Variants of a minibinder against Vibrio flavodoxin

The target is flavodoxin from Vibrio: MNTKQLDCIDRKNRWLHDLVEVEFPTKESLEGRKLYFQRLEQLTYQEVDPDLLAKQELILSVDDIFRVDFHRLTVMYAILQSHHWVETREQELIVEYLSQIILTSDIDLYVGFKEGEPVGAAMICQDEETLLISDVITTNNLPLSQFVGDLIRKITSNKKLNKTVILES

The starting binder is: GAELAARLLRIVFRIYGVPPRRVAEGERRMREAAADARTLEEVSAAFEEVARGFMTPEEAEEGADLFQIFYKSFR

The predicted pose of the binder on its target:
Amino acid sequence: MNTKQLDCIDRKNRWLHDLVEVEFPTKESLEGRKLYFQRLEQLTYQEVDPDLLAKQELILSVDDIFRVDFHRLTVMYAILQSHHWVETREQELIVEYLSQIILTSDIDLYVGFKEGEPVGAAMICQDEETLLISDVITTNNLPLSQFVGDLIRKITSNKKLNKTVILES
Amino acid sequence: GAELAARLLRIVFRIYGVPPRRVAEGERRMREAAADARTLEEVSAAFEEVARGFMTPEEAEEGADLFQIFYKSFR
């Protein structure tokens, strides 16, 4: 990984770490952050070919993938992410942590729907040279690589992507 | 239960920016208001009634919708 790819990853992880850097954070949100980052330590980053991913057969229409811009979608994003943990208490801690998300201009969250139900989520962090796809989760037997492909189609909107694409998985 | 409802109220109140010192009061009121609540409708109504003391009526209605999403997920 080159310096610019590392900078994008560091910026995303710093943003996540700082969600609960407030004067009096709740114990639960700090515990949720700890659980979140413990899982993150098990993940890897790899460069992927966006054209190959986007050529896969559609499983979600781009009209069923939404950029999170409202409280309701933020809640659905957090609930989806909590499913990386099996224990209900851990899921509650993750939701308490991720519900602190305040949307910014350079980090976007997405939720995909199938038949009215949220079935996939991901985080996009990018600059002029790098597009980082992280926090990827799917449910209901939705294949992860195909969801990522659908997400790339949504983001590019028929425009050529002139960025290095990194996938956290 | 009433304890789950209070924990979820805390999450929703933080989304709407209720100051941390007031959130604890909301949790206490929620435990009392939800003590005898048995249905989603009753628990959601308890949330909205408590929330009206801490945010605008419009925010309390929206917050009740968020609360229901959380409650269904964790009950």
């Amino acid at each position: 990984m080159n310096t610019k790819q590392l900078d994008c990853i560091d910026r995303k992880n710093r943003w996540l770490h700082d969600l609960v850097e407030v004067e009096f954070p709740t114990k639960e949100s700090l515990e949720g952050r700890k659980l979140y980052f413990q899982r993150l330590e098990q993940l890897t980053y790899q460069e992927v070919d966006p054209d190959l991913l986007a050529k896969q057969e559609l499983i979600l229409s781009v009209d069923d993938i939404f950029r999170v811009d409202f409280h309701r979608l933020t809640v659905m994003y957090a609930i989806l992410q909590s499913h990386h943990w099996v224990e209900t208490r851990e899921q509650e801690l993750i939701v308490e942590y991720l519900s602190q998300i305040i949307l910014t201009s350079d980090i976007d969250l997405y939720v995909g729907f199938k038949e009215g139900e949220p079935v996939g989520a991901a985080m996009i962090c990018q600059d002029e040279e790098t597009l980082l796809i992280s926090d990827v989760i799917t449910t209901n037997n939705l294949p992860l690589s195909q969801f990522v492909g659908d997400l790339i189609r949504k983001i590019t909107s028929n425009k050529k992507l002139n960025k290095t694409v990194i996938l956290e998985s | 239960g009433a304890e789950l409802a209070a924990r979820l109220l805390r999450i929703v109140f933080r989304i709407y920016g209720v100051p941390p010192r007031r959130v604890a009061e909301g949790e206490r009121r929620m435990r009392e208001a939800a003590a005898d609540a048995r249905t989603l409708e009753e628990v959601s109504a308890a949330f909205e009634e408590v929330a009206r003391g801490f945010m605008t009526p419009e925010e309390a209605e929206e917050g009740a919708d968020l609360f229901q999403i959380f409650y269904k997920s964790f009950r």

All structures and binding effects described here come from computation, not from measurement.

The first variant carries L66→P in the binder's fourth helix, where the leucine rests against target residues H71, R72 and V75. Predicted binding is much weaker, and the starting design remains the incumbent, the best so far. No reliable bound arrangement emerges. Proline lacks the backbone NH that a helix uses for hydrogen bonding, so it probably distorts the helix as well as removing the leucine's packing.

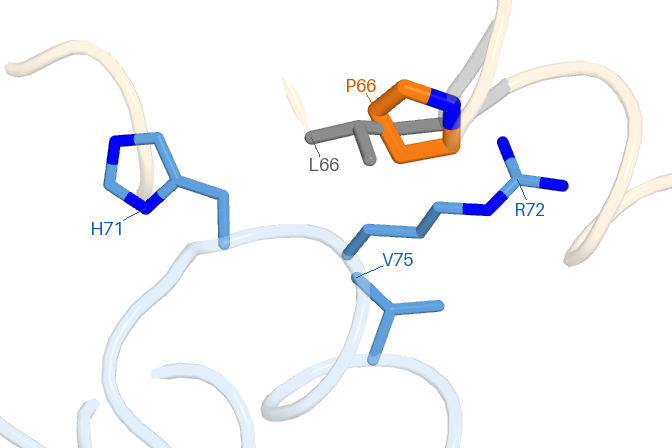
L66→P laid onto the earlier pose, with the old side chain in gray, the new one in orange, and target H71, R72 and V75 in blue. Only one of the repeated predictions is pictured each time, with dashes for its possible hydrogen bonds; the text counts only contacts that most of the models share.

P19→S alters a binder loop residue that has no consistent contact with the target. Predicted affinity increases, and this variant becomes the incumbent. Serine makes no lasting contact either, and binder R14 loses a hydrogen bond to target T26, so the contacts do not explain the gain. A more flexible loop may help the neighboring helices settle.

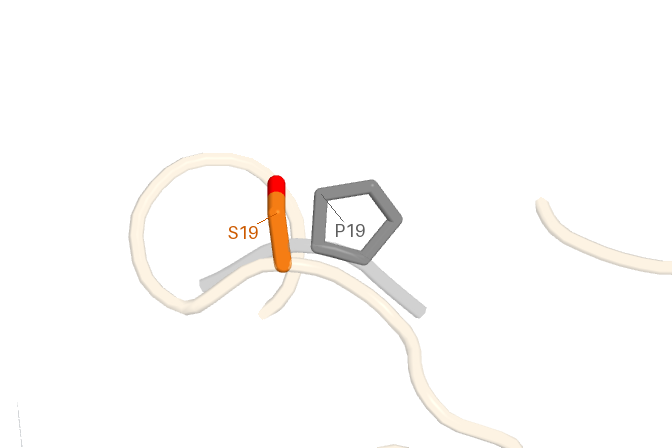
P19→S, with no target residue near enough to be drawn.

L66→R puts a positive charge in place of the binder leucine lying against target H71, R72 and V75. The variant ranks far lower than the incumbent and is dropped. It cannot be placed on the target with confidence. Arginine plausibly suffers both from repulsion by target R72 and from burying its charge beside the nonpolar V75.

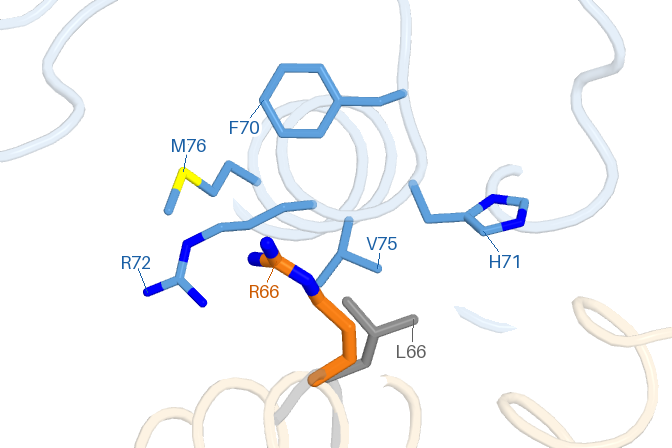
L66→R laid onto the earlier pose, among target F70, H71, R72, V75 and M76.

Near the end of the binder's fourth helix, F74→Y adds a hydroxyl to a ring that lies against target Q91, E92 and V95. Predicted affinity decreases sharply, so phenylalanine stays. The binder adopts a different pose, with Y74 touching target D63 and F66 and hydrogen bonding to D64 and the backbone of D63. The original site may have no good place for the hydroxyl. New hydrogen bonds do not by themselves signal a better design, especially when the whole binder has moved.

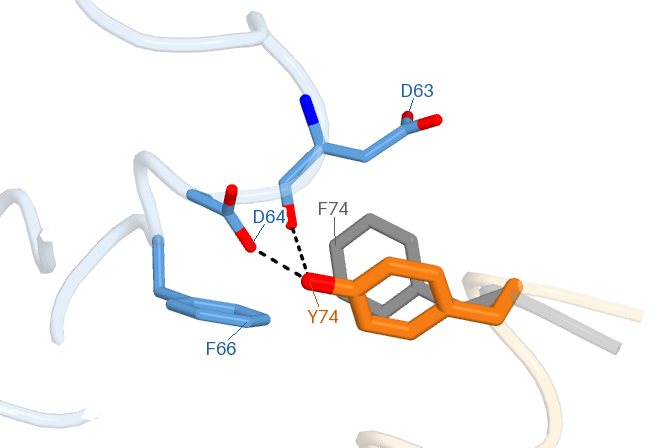
F74→Y with the old binder laid onto the new pose, beside target D63, D64 and F66.

In the binder's first helix, I15→M replaces an isoleucine that touches target H71 and S99. This variant is expected to be a much stronger binder and takes over as the incumbent, keeping S19. Methionine retains those contacts and also reaches target T74 and V75. Its longer, unbranched side chain likely fills space that isoleucine leaves empty.

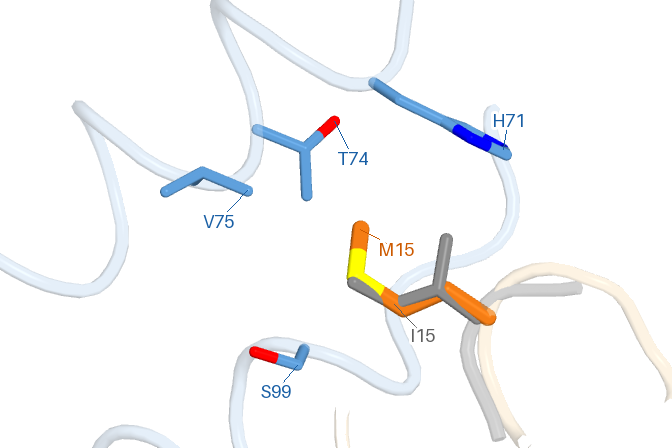
I15→M with target H71, T74, V75 and S99.

F70→L, in the binder's fourth helix, exchanges a ring that meets target V75, I79 and V95 for a smaller nonpolar group. Predicted binding is stronger, and L70 joins M15 and S19 in the incumbent. Leucine still meets V75 and I79 but no longer packs against V95. It may fit this hydrophobic patch with less crowding, which could outweigh the lost contact.

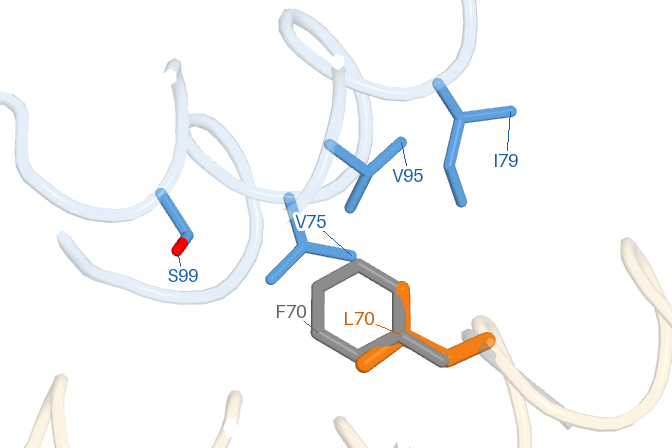
F70→L with target V75, I79, V95 and S99.

The edit I11→K replaces an isoleucine in the binder's first helix that leans on target E96. The variant ranks far lower, and I11 is retained. Lysine forms a salt bridge with E96 and lies against both it and target V95, which looks favorable on paper. However, a charge must shed water to enter an interface, and here that cost probably exceeds what the ion pair returns.

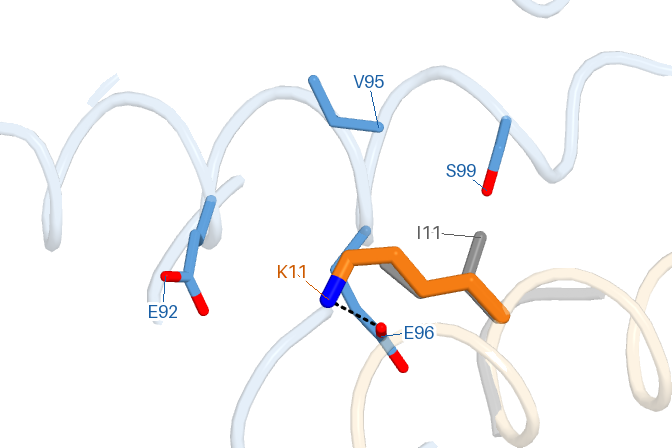
I11→K with target E92, V95, E96 and S99.

L66→F places an aromatic ring where the binder's leucine meets target H71, R72 and V75. Predicted affinity decreases greatly, leaving the incumbent in place. Phenylalanine touches the same residues, but binder M15 loses contact with target T74, and binder Y16 with target H71. The ring seems to wedge the first helix away from its partners. Together with the proline and arginine results, this suggests a site suited to a moderately sized, nonpolar residue that is comfortable in a helix.

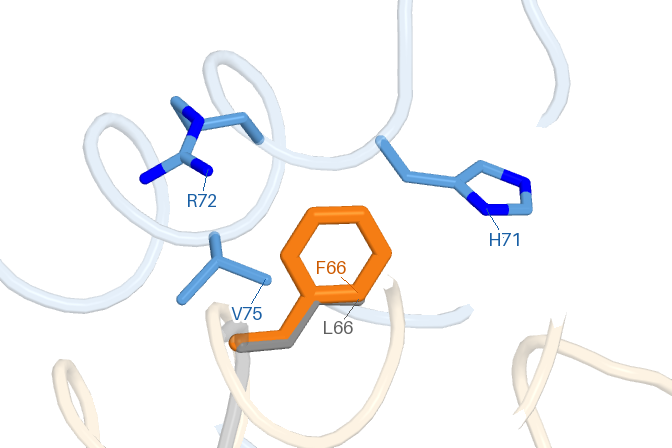
L66→F with target H71, R72 and V75.

Q68→K adds a positive charge to the binder's fourth helix, at a glutamine that makes no persistent contact with the target. Predicted binding is essentially unchanged, and the edit is not carried forward. Lysine also stays clear of the target. The position probably faces solvent, where either polar side chain is at ease.

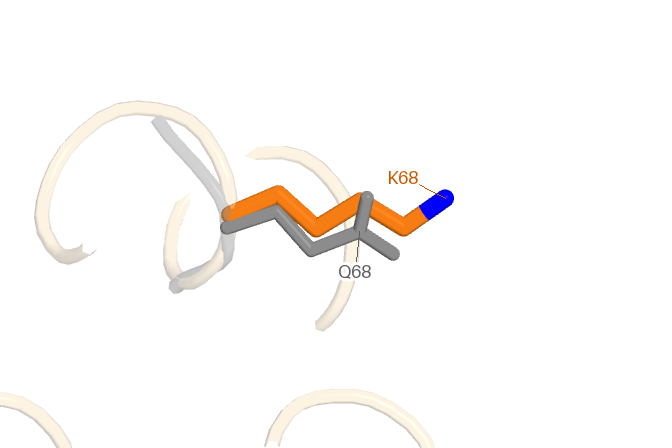
Q68→K, with no target residue within drawing range.

L70→S swaps the binder leucine resting on target V75 and I79 for a small polar residue. The result is expected to be a far weaker binder, so leucine stays. Serine only grazes V75 and I79, and the neighboring binder residue I69 also loses its packing against V75. The advantage of leucine over phenylalanine is therefore unlikely to mean that smaller is always better, since this patch appears to need enough nonpolar bulk to cover it.

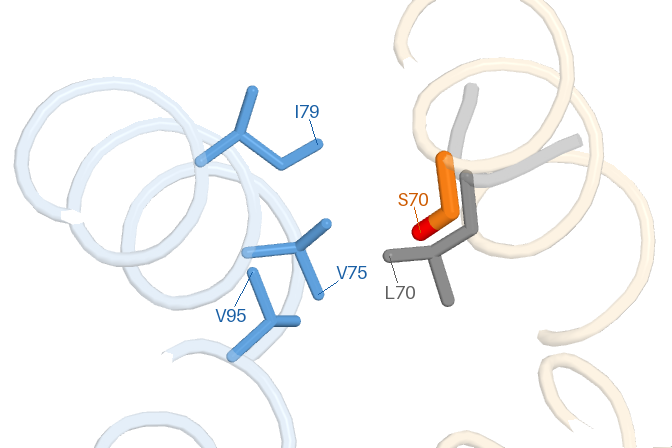
L70→S with target V75, I79 and V95.

In the binder's first helix, R10→G removes an arginine that lies along target E28 and forms salt bridges with E28 and E96. Predicted binding is weaker, and the incumbent keeps R10. Glycine has no stable contact with the target, while binder R14 gains a salt bridge to E96 and gives up its hydrogen bond to the backbone of target F24. That exchange apparently does not make up for the missing arginine. Glycine's flexibility may also loosen the helix.

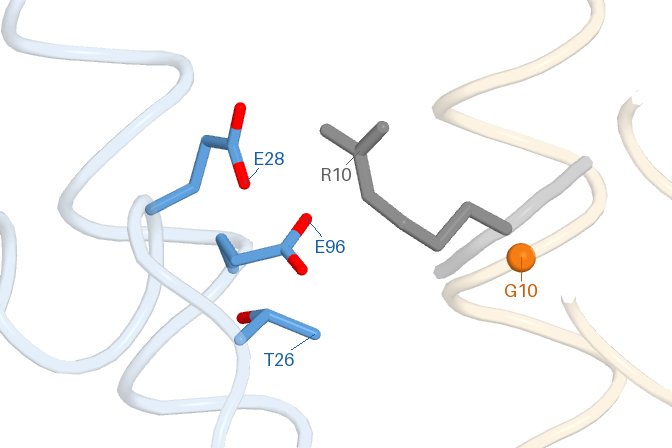
R10→G with target T26, E28 and E96.

One turn along that helix, R14→F replaces a binder arginine that, in the incumbent, rests on target T26 and hydrogen bonds to the backbone of target F24. The variant ranks lower and is set aside. Phenylalanine keeps the T26 contact, but its ring cannot supply the hydrogen bond. Binder R10 now packs against target E96, and the backbone of binder M15 gains a hydrogen bond to target H71. Losing arginine's polar contact, and its charge near an acidic surface, likely matters more than these additions.

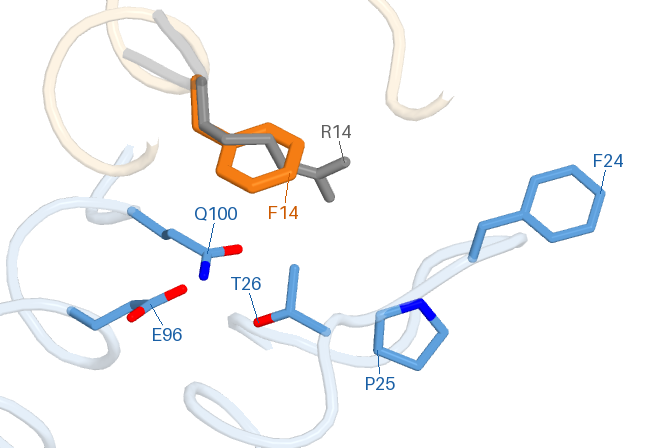
R14→F with target F24, P25, T26, E96 and Q100.

F74→I puts a branched aliphatic side chain in place of the binder ring that covers target Q91, E92 and V95. Predicted affinity decreases steeply, and F74 remains. No dependable pose is obtained, so there are no new contacts to interpret. Nonpolar character alone seems insufficient here, perhaps because isoleucine lacks the ring's reach and flat face.

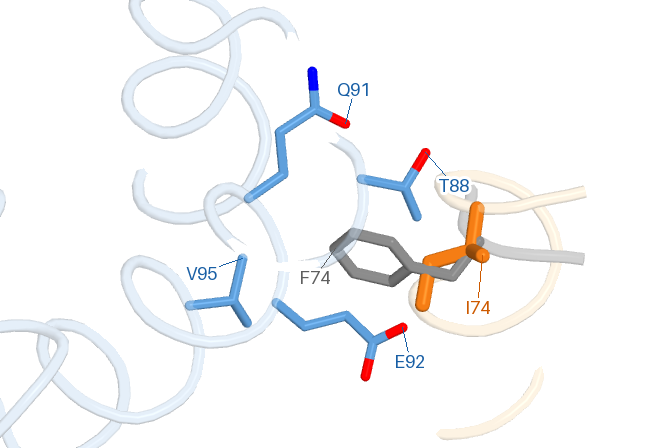
F74→I laid onto the earlier pose, beside target T88, Q91, E92 and V95.

At the same binder position, F74→R trades the ring lying on target Q91, E92 and V95 for a long, charged side chain. This variant is expected to be a weaker binder and is not kept, though the drop is smaller than with tyrosine or isoleucine. Arginine hydrogen bonds to Q91 and lies against E92, but the V95 contact disappears, as does the packing of binder R10 against target E28. Its reach and flexible polar end may suit the edge of this site well enough to compensate in part for the ring.

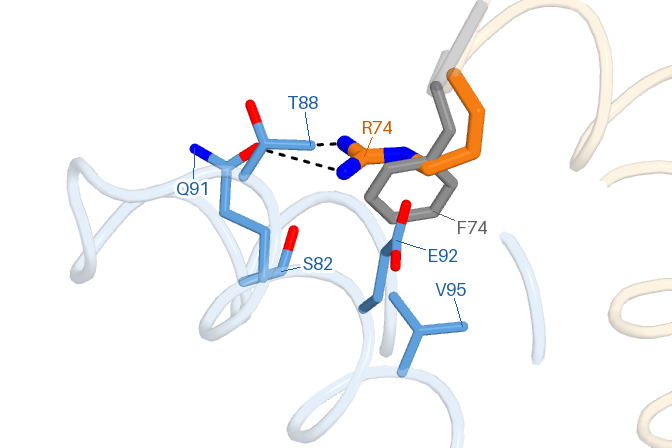
F74→R with target S82, T88, Q91, E92 and V95.

I69→L moves the branch point of a side chain in the binder's fourth helix that touches target R72 and V75. The variant ranks about level with the incumbent, which keeps I69. Leucine preserves those contacts and adds target M76 without a clear benefit. The two isomers probably cover this surface about equally well.

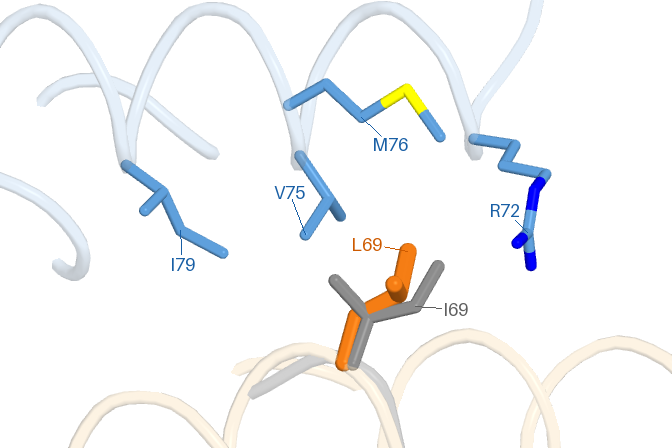
I69→L with target R72, V75, M76 and I79.

The best design overall carries I15→M, P19→S and F70→L, and its predicted binding is far stronger than that of the start. Its sequence is: GAELAARLLRIVFRMYGVSPRRVAEGERRMREAAADARTLEEVSAAFEEVARGFMTPEEAEEGADLFQILYKSFR

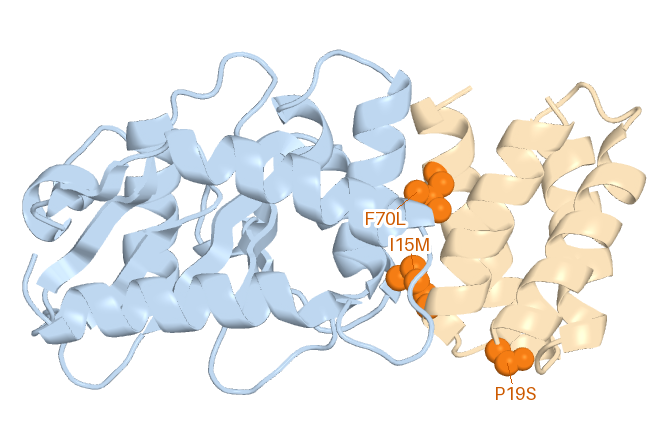
The whole final complex, with the target in pale blue, the binder in pale orange, and the side chains changed by I15→M, P19→S and F70→L as orange spheres.

The predictions favor a binder whose first and fourth helices cover the target surface around H71, V75, I79 and V95 with closely fitted nonpolar side chains. Among the residues tried, that means methionine for reach at binder position 15, leucine at 66 and 70, and phenylalanine at 74, against target Q91, E92 and V95. Binder position 69 accepts either isoleucine or leucine. Beside this core, the predictions favor arginine at binder position 10, paired with target E28 and E96, and at 14, hydrogen bonded to the backbone of target F24. Away from the contacts, serine is preferred to proline at binder position 19, while glutamine and lysine serve about equally at 68.

The modelled results argue against proline, arginine or a bulky ring at binder position 66, a small polar residue at 70, lysine in place of isoleucine at 11, and even an added hydroxyl at 74. On this target, they favor side chains of suitable size, shape and polarity over those that merely add contacts.